# Varying a minibinder against a tail assembly chaperone

Our target was the tail assembly chaperone from unclassified Caudoviricetes.

Target sequence: MAGFDAGTAVEPMDWDFTTVPGGKGKGTVPEPSTDEMKAFQREFAQIMRDGQKLEVDDDAAMKMTDAEFKKFQGEADKIGERLDVAISKLCKDSPSQEEVATLPFRVKTAFSKWLMEQFSPEGEASGTKK

Starting binder: MTVEELEEEVNDLHEKAPTGIQRYVHIQIMWFYYLNGGLGEEELRRKKKKFLEFQINFLRIMLKRVN

Predicted complex (target, then binder):
Amino acid sequence: MAGFDAGTAVEPMDWDFTTVPGGKGKGTVPEPSTDEMKAFQREFAQIMRDGQKLEVDDDAAMKMTDAEFKKFQGEADKIGERLDVAISKLCKDSPSQEEVATLPFRVKTAFSKWLMEQFSPEGEASGTKK
Amino acid sequence: MTVEELEEEVNDLHEKAPTGIQRYVHIQIMWFYYLNGGLGEEELRRKKKKFLEFQINFLRIMLKRVN
Repeated sequence: MAGFDAGTAVEPMDWDFTTVPGGKGKGTVPEPSTDEMKAFQREFAQIMRDGQKLEVDDDAAMKMTDAEFKKFQGEADKIGERLDVAISKLCKDSPSQEEVATLPFRVKTAFSKWLMEQFSPEGEASGTKK
Repeated sequence: MTVEELEEEVNDLHEKAPTGIQRYVHIQIMWFYYLNGGLGEEELRRKKKKFLEFQINFLRIMLKRVN
């Protein structure tokens, strides 16, 4: 064997928003460094924990005052912006934070899920599949 | 309703919601996949169905407030 060929060992990850209704654009996610992956995993876990603190059941949602409703939305906006930044940072600004923030919901959900699957700490934390 | 039909309903309701509610629902969907990434296809679909039904109820409650 002549040597290790990184080109055959890793593959750029293409994204294509045009495959989802209302989506536009396509590009490639550069392979992140180990440090960049770990930074994303740490921030994503913190965002998930903070988002979990906002979880409300139906009873709490029905009983929310107008002031609580406004505060709830503001907190969710802040956490959502952190997620948009984290996604864009992992992708090296392609898409940009603003592009992520303005994606149609269906496109944003699919893209976020796809990224999580590519760079998931879950595989690291879960161990083997069985 | 199938998981696909429930996803469509979430999308339809979500489009009517203010930005903060949209972001909350997106975060909850990401949390669902984060926790359940190791499940087999059948169990994931079953849990996803229940999760989406919960999100639909939440969205309907919140949309009444925006009215």

Every structure and binding effect here was predicted by a model, and none was measured experimentally.

## 1. G20S and N57R

In the binder's second helix, G20 made a backbone hydrogen bond to target D77; in its third, N57 only grazed target D58. With G20S and N57R, the variant was predicted to bind more tightly and became the parent sequence. S20 hydrogen-bonded to target Q73, and R57 formed a salt bridge with target D58. Either polar pairing could explain the gain.

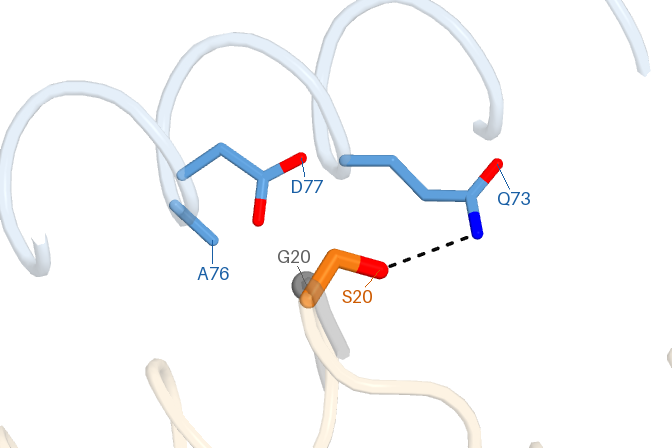
G20S near target Q73, A76 and D77, with the old side chain gray, the new one orange and target residues blue. In every panel, a dashed line is a polar contact in that particular model; some don't hold up in repeat predictions, and the text doesn't count them.

## 2. I27R and F58W

Binder I27, in helix 2, rested against target G51 and I79, and F58, in helix 3, against target V56 and F72. Predicted binding was far weaker with these replacements, and we kept the parent sequence. No reliable binding arrangement emerged, so we could only suspect that a charge or a larger ring suited these nonpolar surfaces poorly.

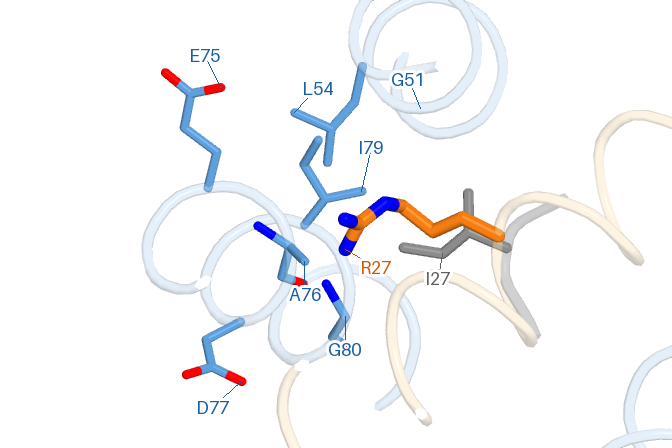
I27R, laid onto the parent's pose, near target G51, L54 and I79.

## 3. Q28N and Y34F

Along binder helix 2, Q28 hydrogen-bonded to the backbone of target G51, while Y34 covered target F44, A45, M48 and M116. The pair was predicted to be harmless, but was not carried forward. The shorter N28 lost steady contact, while F34 retained target F44 and M116. Apparently neither that hydrogen bond nor the tyrosine hydroxyl was essential.

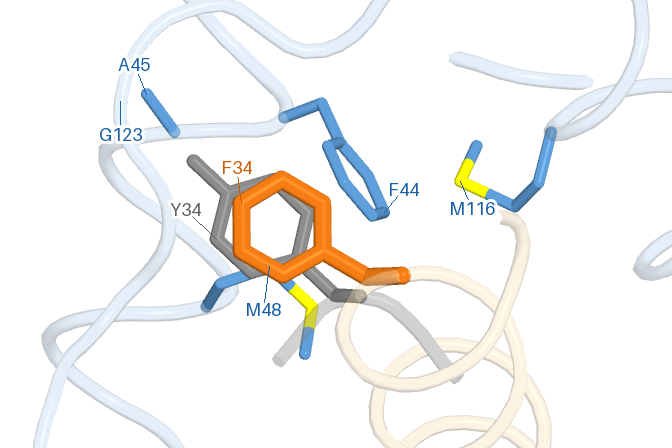
Y34F beside target F44, A45, M48 and M116.

## 4. M30V and G37H

Binder M30 reached from helix 2 to target M48, T109, S112 and K113; loop residue G37 brushed target E124. The modelled interaction hardly changed, and the parent sequence stayed. V30 met target F44, M48 and M116, while H37 remained peripheral. A smaller hydrophobic side chain seemed sufficient at position 30.

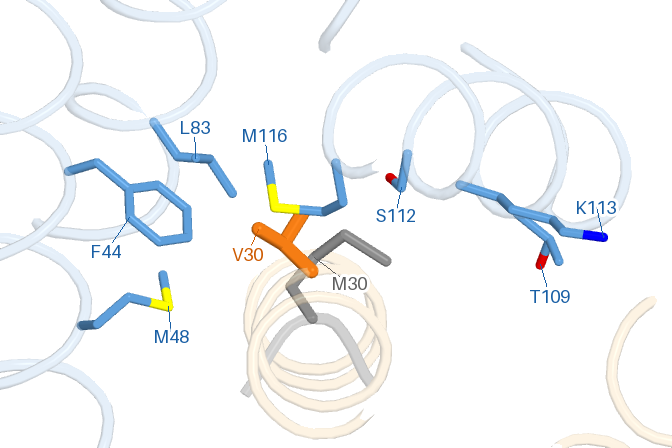
M30V among target F44, M48, S112 and M116.

## 5. H14M and M30Y

Here that same binder methionine became tyrosine, while H14, which touched target F105 from helix 1, became methionine. This variant was predicted to bind far more weakly. M14 made no lasting contact, Y30 reached target F44, L83, I87, S112 and M116, and binder H26 lost target L83. The large ring may have crowded its neighbour, although H14M could also have contributed.

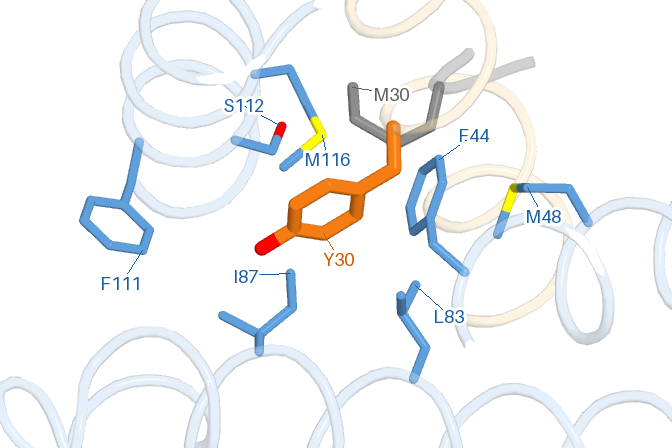
M30Y among target F44, L83, I87, S112 and M116.

## 6. Y24V and I29N

In binder helix 2, Y24 lay against target L54, E55 and F72 and hydrogen-bonded to the backbone of target V56. Binder I29 touched target F105 and T109. Replacing both was predicted to be very harmful, and the binder could not be placed with confidence. Lost hydrophobic packing at either position was a plausible cause.

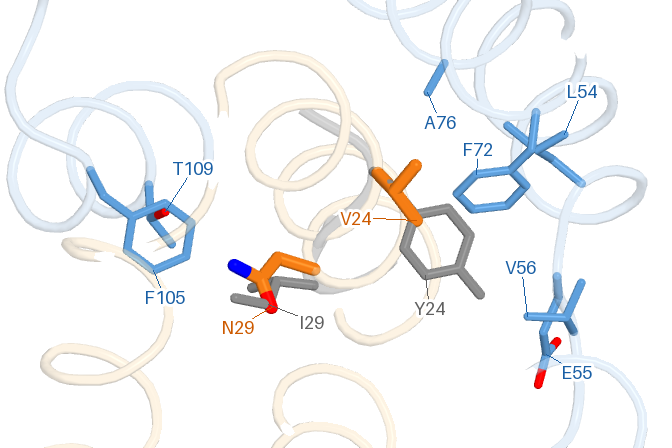
Y24V and I29N, laid onto the parent's pose, near target V56, F72, F105 and T109.

## 7. H26T and R65W

Binder H26, in helix 2, sat among target L83, K108 and T109, hydrogen-bonding to S112. Binder R65, in helix 3, contacted target M64 and F69 and paired with D66. The modelled interaction became much weaker, leaving no trustworthy contacts to inspect. Threonine may have underfilled the histidine's site, or tryptophan may have been too bulky.

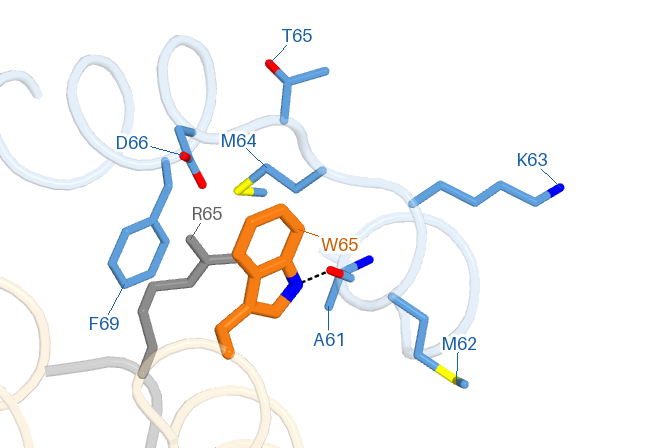
R65W near target M64, T65, D66 and F69.

## 8. I21V and R57P

Binder I21 leaned from helix 2 onto target F69 and F72, and R57 held its salt bridge to target D58. These replacements were predicted to weaken binding. V21 scarcely reached the aromatic rings, and P57 touched target D58 without a charge to offer. Either loss could have mattered, as could proline's tendency to disrupt helices.

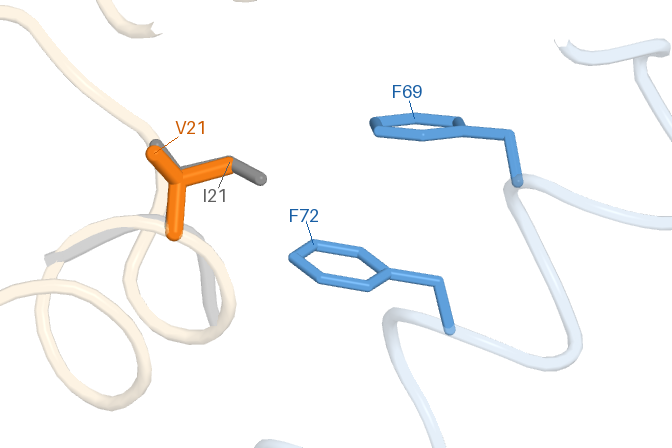
I21V beside target F69 and F72.

## 9. M30N and I61Y

We returned to binder M30, beside target M48 and S112, together with I61, which met target A61 and M62 from helix 3. Predicted binding was much weaker. Yet new hydrogen bonds appeared, from N30 to target T109 and from Y61 to the target backbone at M62 and K63. They probably could not offset lost packing around position 30, though I61Y was not separately tested.

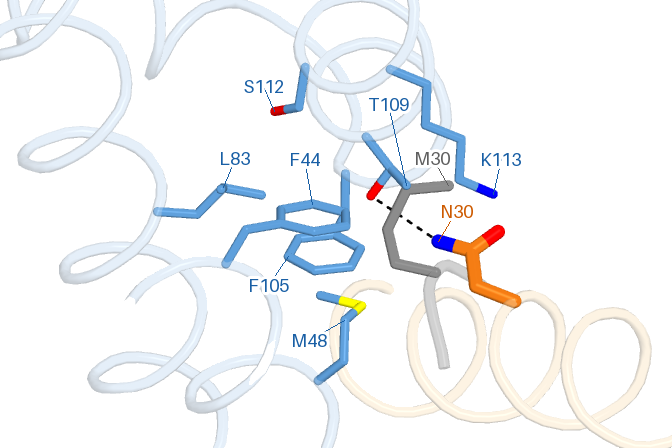
M30N among target M48, T109, S112 and K113.

## 10. I27L and I29G

Binder I27 contacted target G51 and I79, while I29 faced target F105 and T109. With leucine and glycine there, the binder was predicted to bind more weakly. L27 still packed, against target M48 and I79, but G29 had no steady partner. Glycine removes a side chain and can loosen a helix, making it the likelier, though unproven, cause.

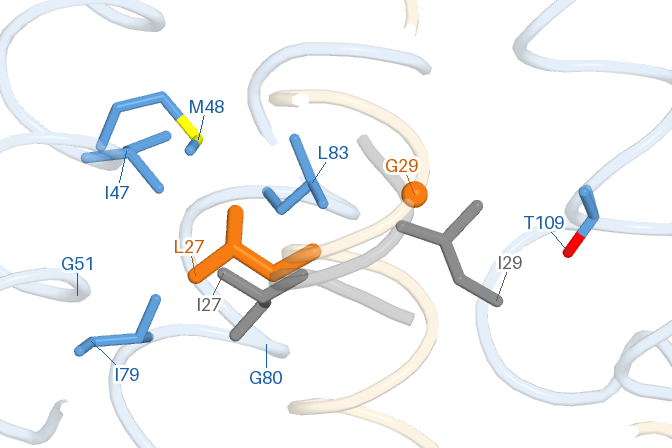
I27L and I29G near target M48, G51, I79 and T109.

## 11. R23Q and F54N

From binder helix 2, R23 formed salt bridges with target D77, E81 and D84; from helix 3, F54 lay against target E55 and D57. The combination was predicted to be harmful. Q23 hydrogen-bonded to target K108 instead, and N54 lost steady contact. That acidic patch probably favored a positive charge, but the missing aromatic ring could also have mattered.

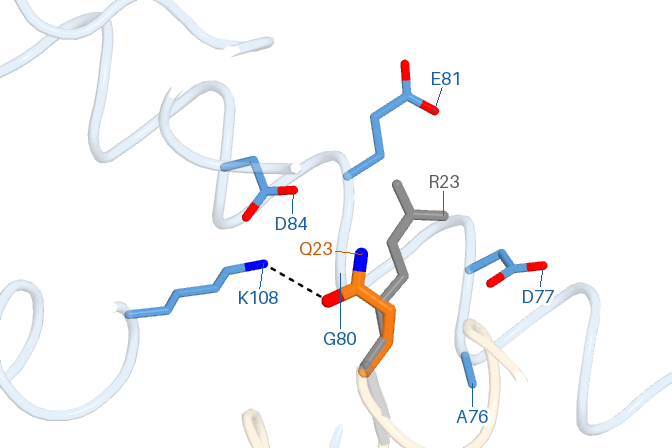
R23Q near target D77, E81, D84 and K108.

## 12. V25M and M62E

Binder V25, in helix 2, touched target F105, and binder M62, in helix 3, touched target A61 and F69. The modelled interaction got weaker. M25 kept its partner, whereas E62 retained only target F69. Placing a carboxylate against a hydrophobic surface seemed the more likely cost.

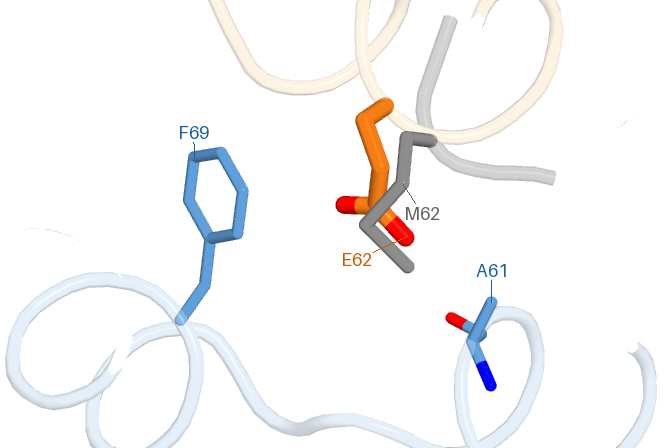
M62E in the binder, beside target A61 and F69.

## 13. N11Y and H26F

Binder N11, in helix 1, rested on target R106, and H26, as we saw, hydrogen-bonded to target S112. Predicted binding was about the same, so the parent sequence remained. Y11 added target F105, and F26 nestled among target L83, I87, F105, K108 and S112. Compared with the earlier threonine, this suggested that filling the site mattered more than the hydrogen bond.

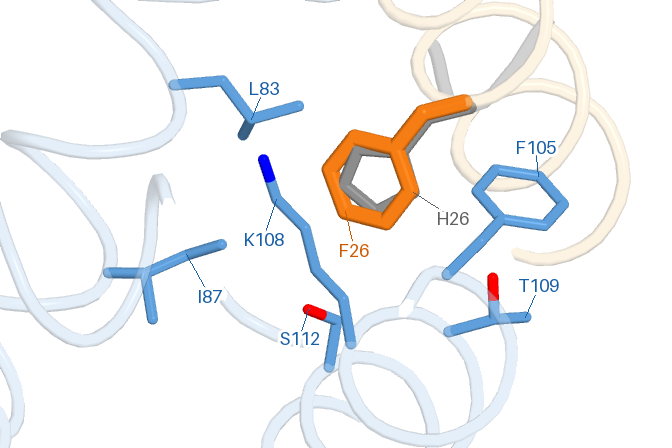
H26F among target L83, I87, F105, K108 and S112.

## 14. H14A and W31V

Binder H14 lay against target F105, and W31, in helix 2, against target M48 and Q52. Shrinking both was predicted to strengthen binding, and this variant became the parent sequence. Both kept their partners, and V31 added target G51. Binder D12 and E15 also gained salt bridges to target R106. Smaller side chains perhaps let the helices settle closer, but neither replacement could claim the credit alone.

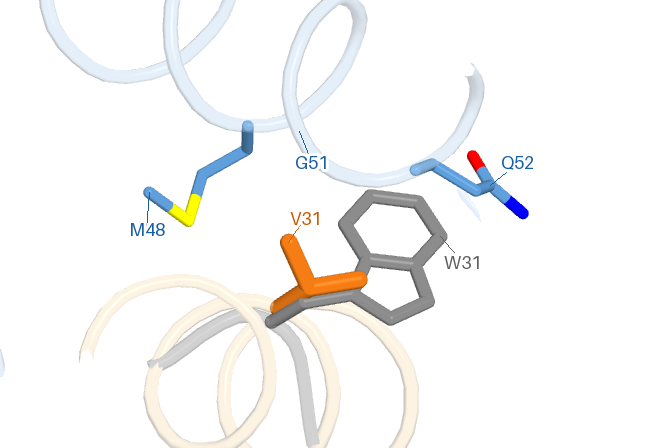
W31V beside target M48, G51 and Q52.

## 15. S20Y and Y34W

In the new parent sequence, S20 hydrogen-bonded to target Q73, and Y34 covered target F44, A45 and M48. Enlarging both was predicted to be harmless, though neither was retained. Y20 traded the hydrogen bond for contact with target F69, while binder I21 lost target F69 and F72. W34 kept the tyrosine's partners. Gains and losses may have balanced.

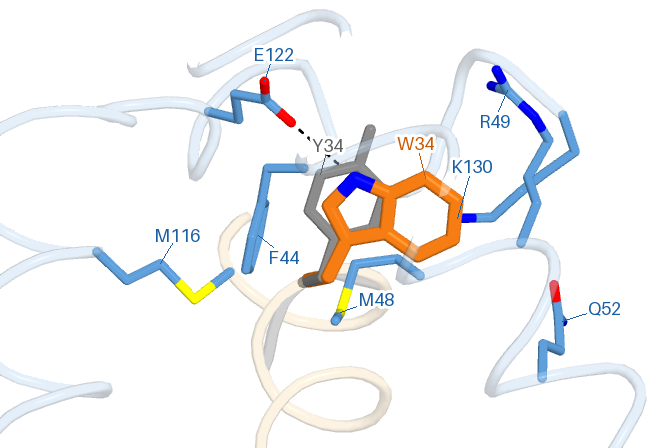
Y34W near target F44, M48, Q52 and M116.

## 16. L35K and R65I

Binder L35, in helix 2, only skimmed target Q52, while R65 engaged target D66, F69 and the backbone of M64 and T65. This variant was predicted to bind far more weakly. The binder docked differently, with K35 forming a salt bridge to target E55 and I65 making no steady contact. Either the new charge pair or the lost contacts might have encouraged the shift.

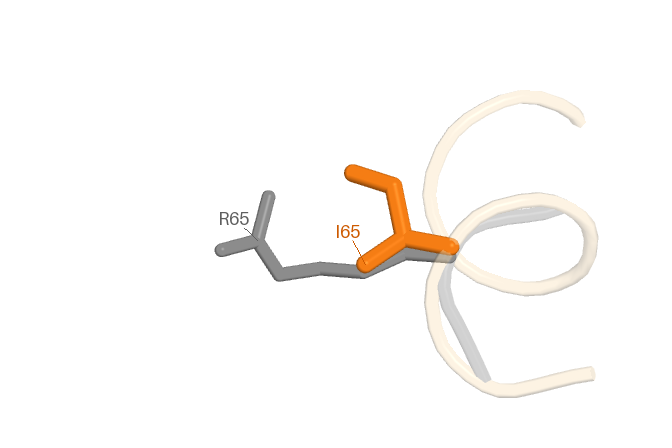
R65I, with the old binder laid onto the new pose and no target residue close enough to draw.

## 17. E15D and R65L

This time binder R65, the partner of target D66, became leucine, while E15, paired with target R106 from helix 1, became aspartate. The modelled interaction was essentially unchanged, and we kept the parent sequence. Both salt bridges disappeared, but L65 still touched target F69. Losing the arginine's charge was therefore unlikely, by itself, to explain variants 7 and 16.

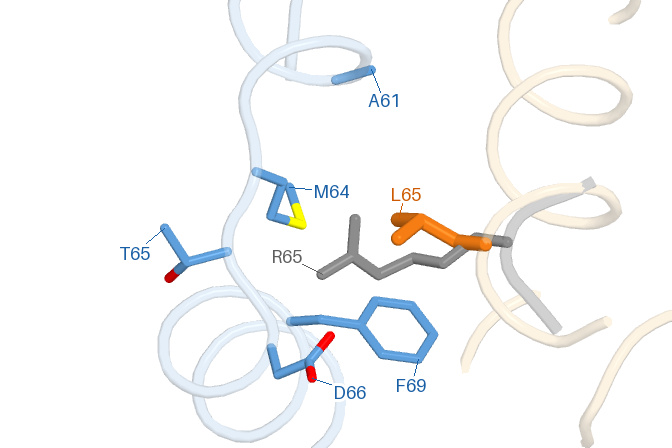
R65L near target M64, D66 and F69.

## 18. I27V and L35S

Binder I27 sat against target G51 and I79, with L35 at the fringe near target Q52. Predicted binding held roughly steady, and the parent sequence stood. V27 kept target I79, while S35 had no lasting partner. A smaller hydrophobic residue apparently served at position 27, and the leucine at 35 seemed dispensable.

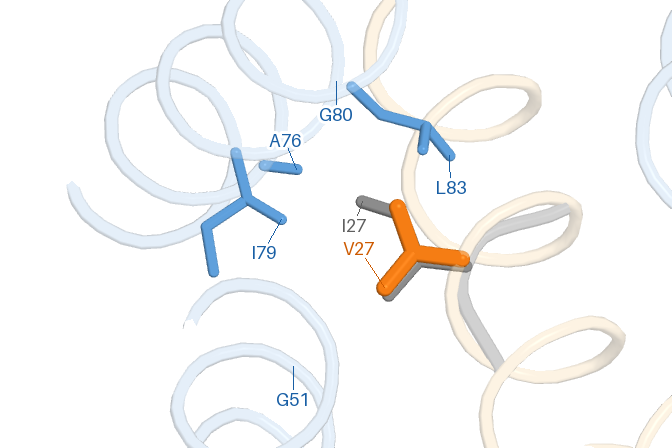
I27V near target G51, I79 and L83.

## 19. Q28K and Y34E

Binder Q28 contacted target E55 and the backbone of G51, and Y34 lay across target F44, A45 and M48. These replacements were predicted to make little difference and were not adopted. K28 gained a salt bridge to target E55, while E34 kept only target M48. Perhaps the effects cancelled, or both positions were simply tolerant.

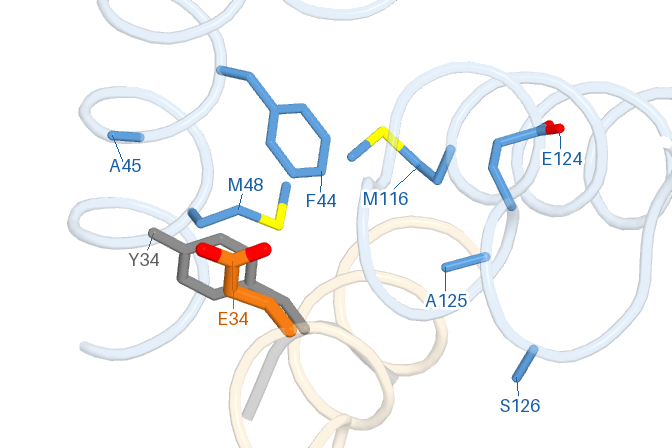
Y34E near target F44, A45, M48 and M116.

## What the target wanted from a binder

The best design overall was variant 14, carrying H14A, G20S, W31V and N57R. It was predicted to bind far more tightly than the start, with a confidently modelled interface.

Final binder: MTVEELEEEVNDLAEKAPTSIQRYVHIQIMVFYYLNGGLGEEELRRKKKKFLEFQIRFLRIMLKRVN

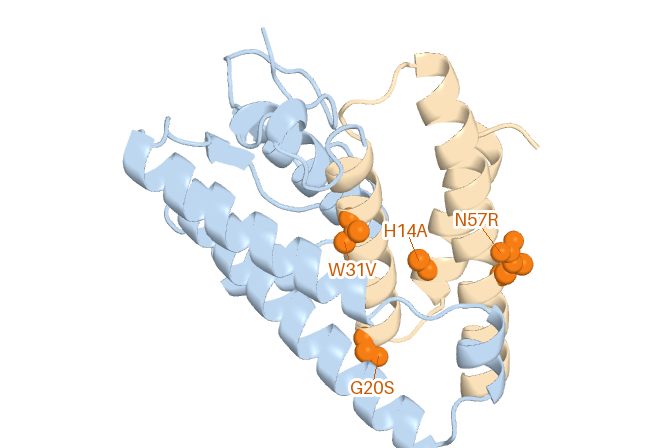
The final complex, with the target pale blue, the binder pale orange and side chains that differ from the start as orange spheres.

So what should we take away? Because replacements came in pairs, preferences at single positions remained inferences. Binder helix 2 carried much of the interface. There the predictions favored hydrophobic packing from I21, Y24 and I29, a ring at 26, and nonaromatic hydrophobic residues at 27 and 30. In helix 3, binder F58, I61 and M62 covered the target surface around A61, F69 and F72.

Around that core, the predictions favored arginines at binder positions 23 and 57 facing target acids, and acidic residues in helix 1 facing target R106. Small side chains at binder positions 14 and 31 were predicted to be helpful together, while 28 and 34 accepted varied chemistry.

The predictions argued against charge at binder positions 27 or 62, tyrosine or asparagine at 30, proline at 57, and stripping away the packing at 24 or 29. Above all, they favored preserving the hydrophobic fit before adding polar contacts around it.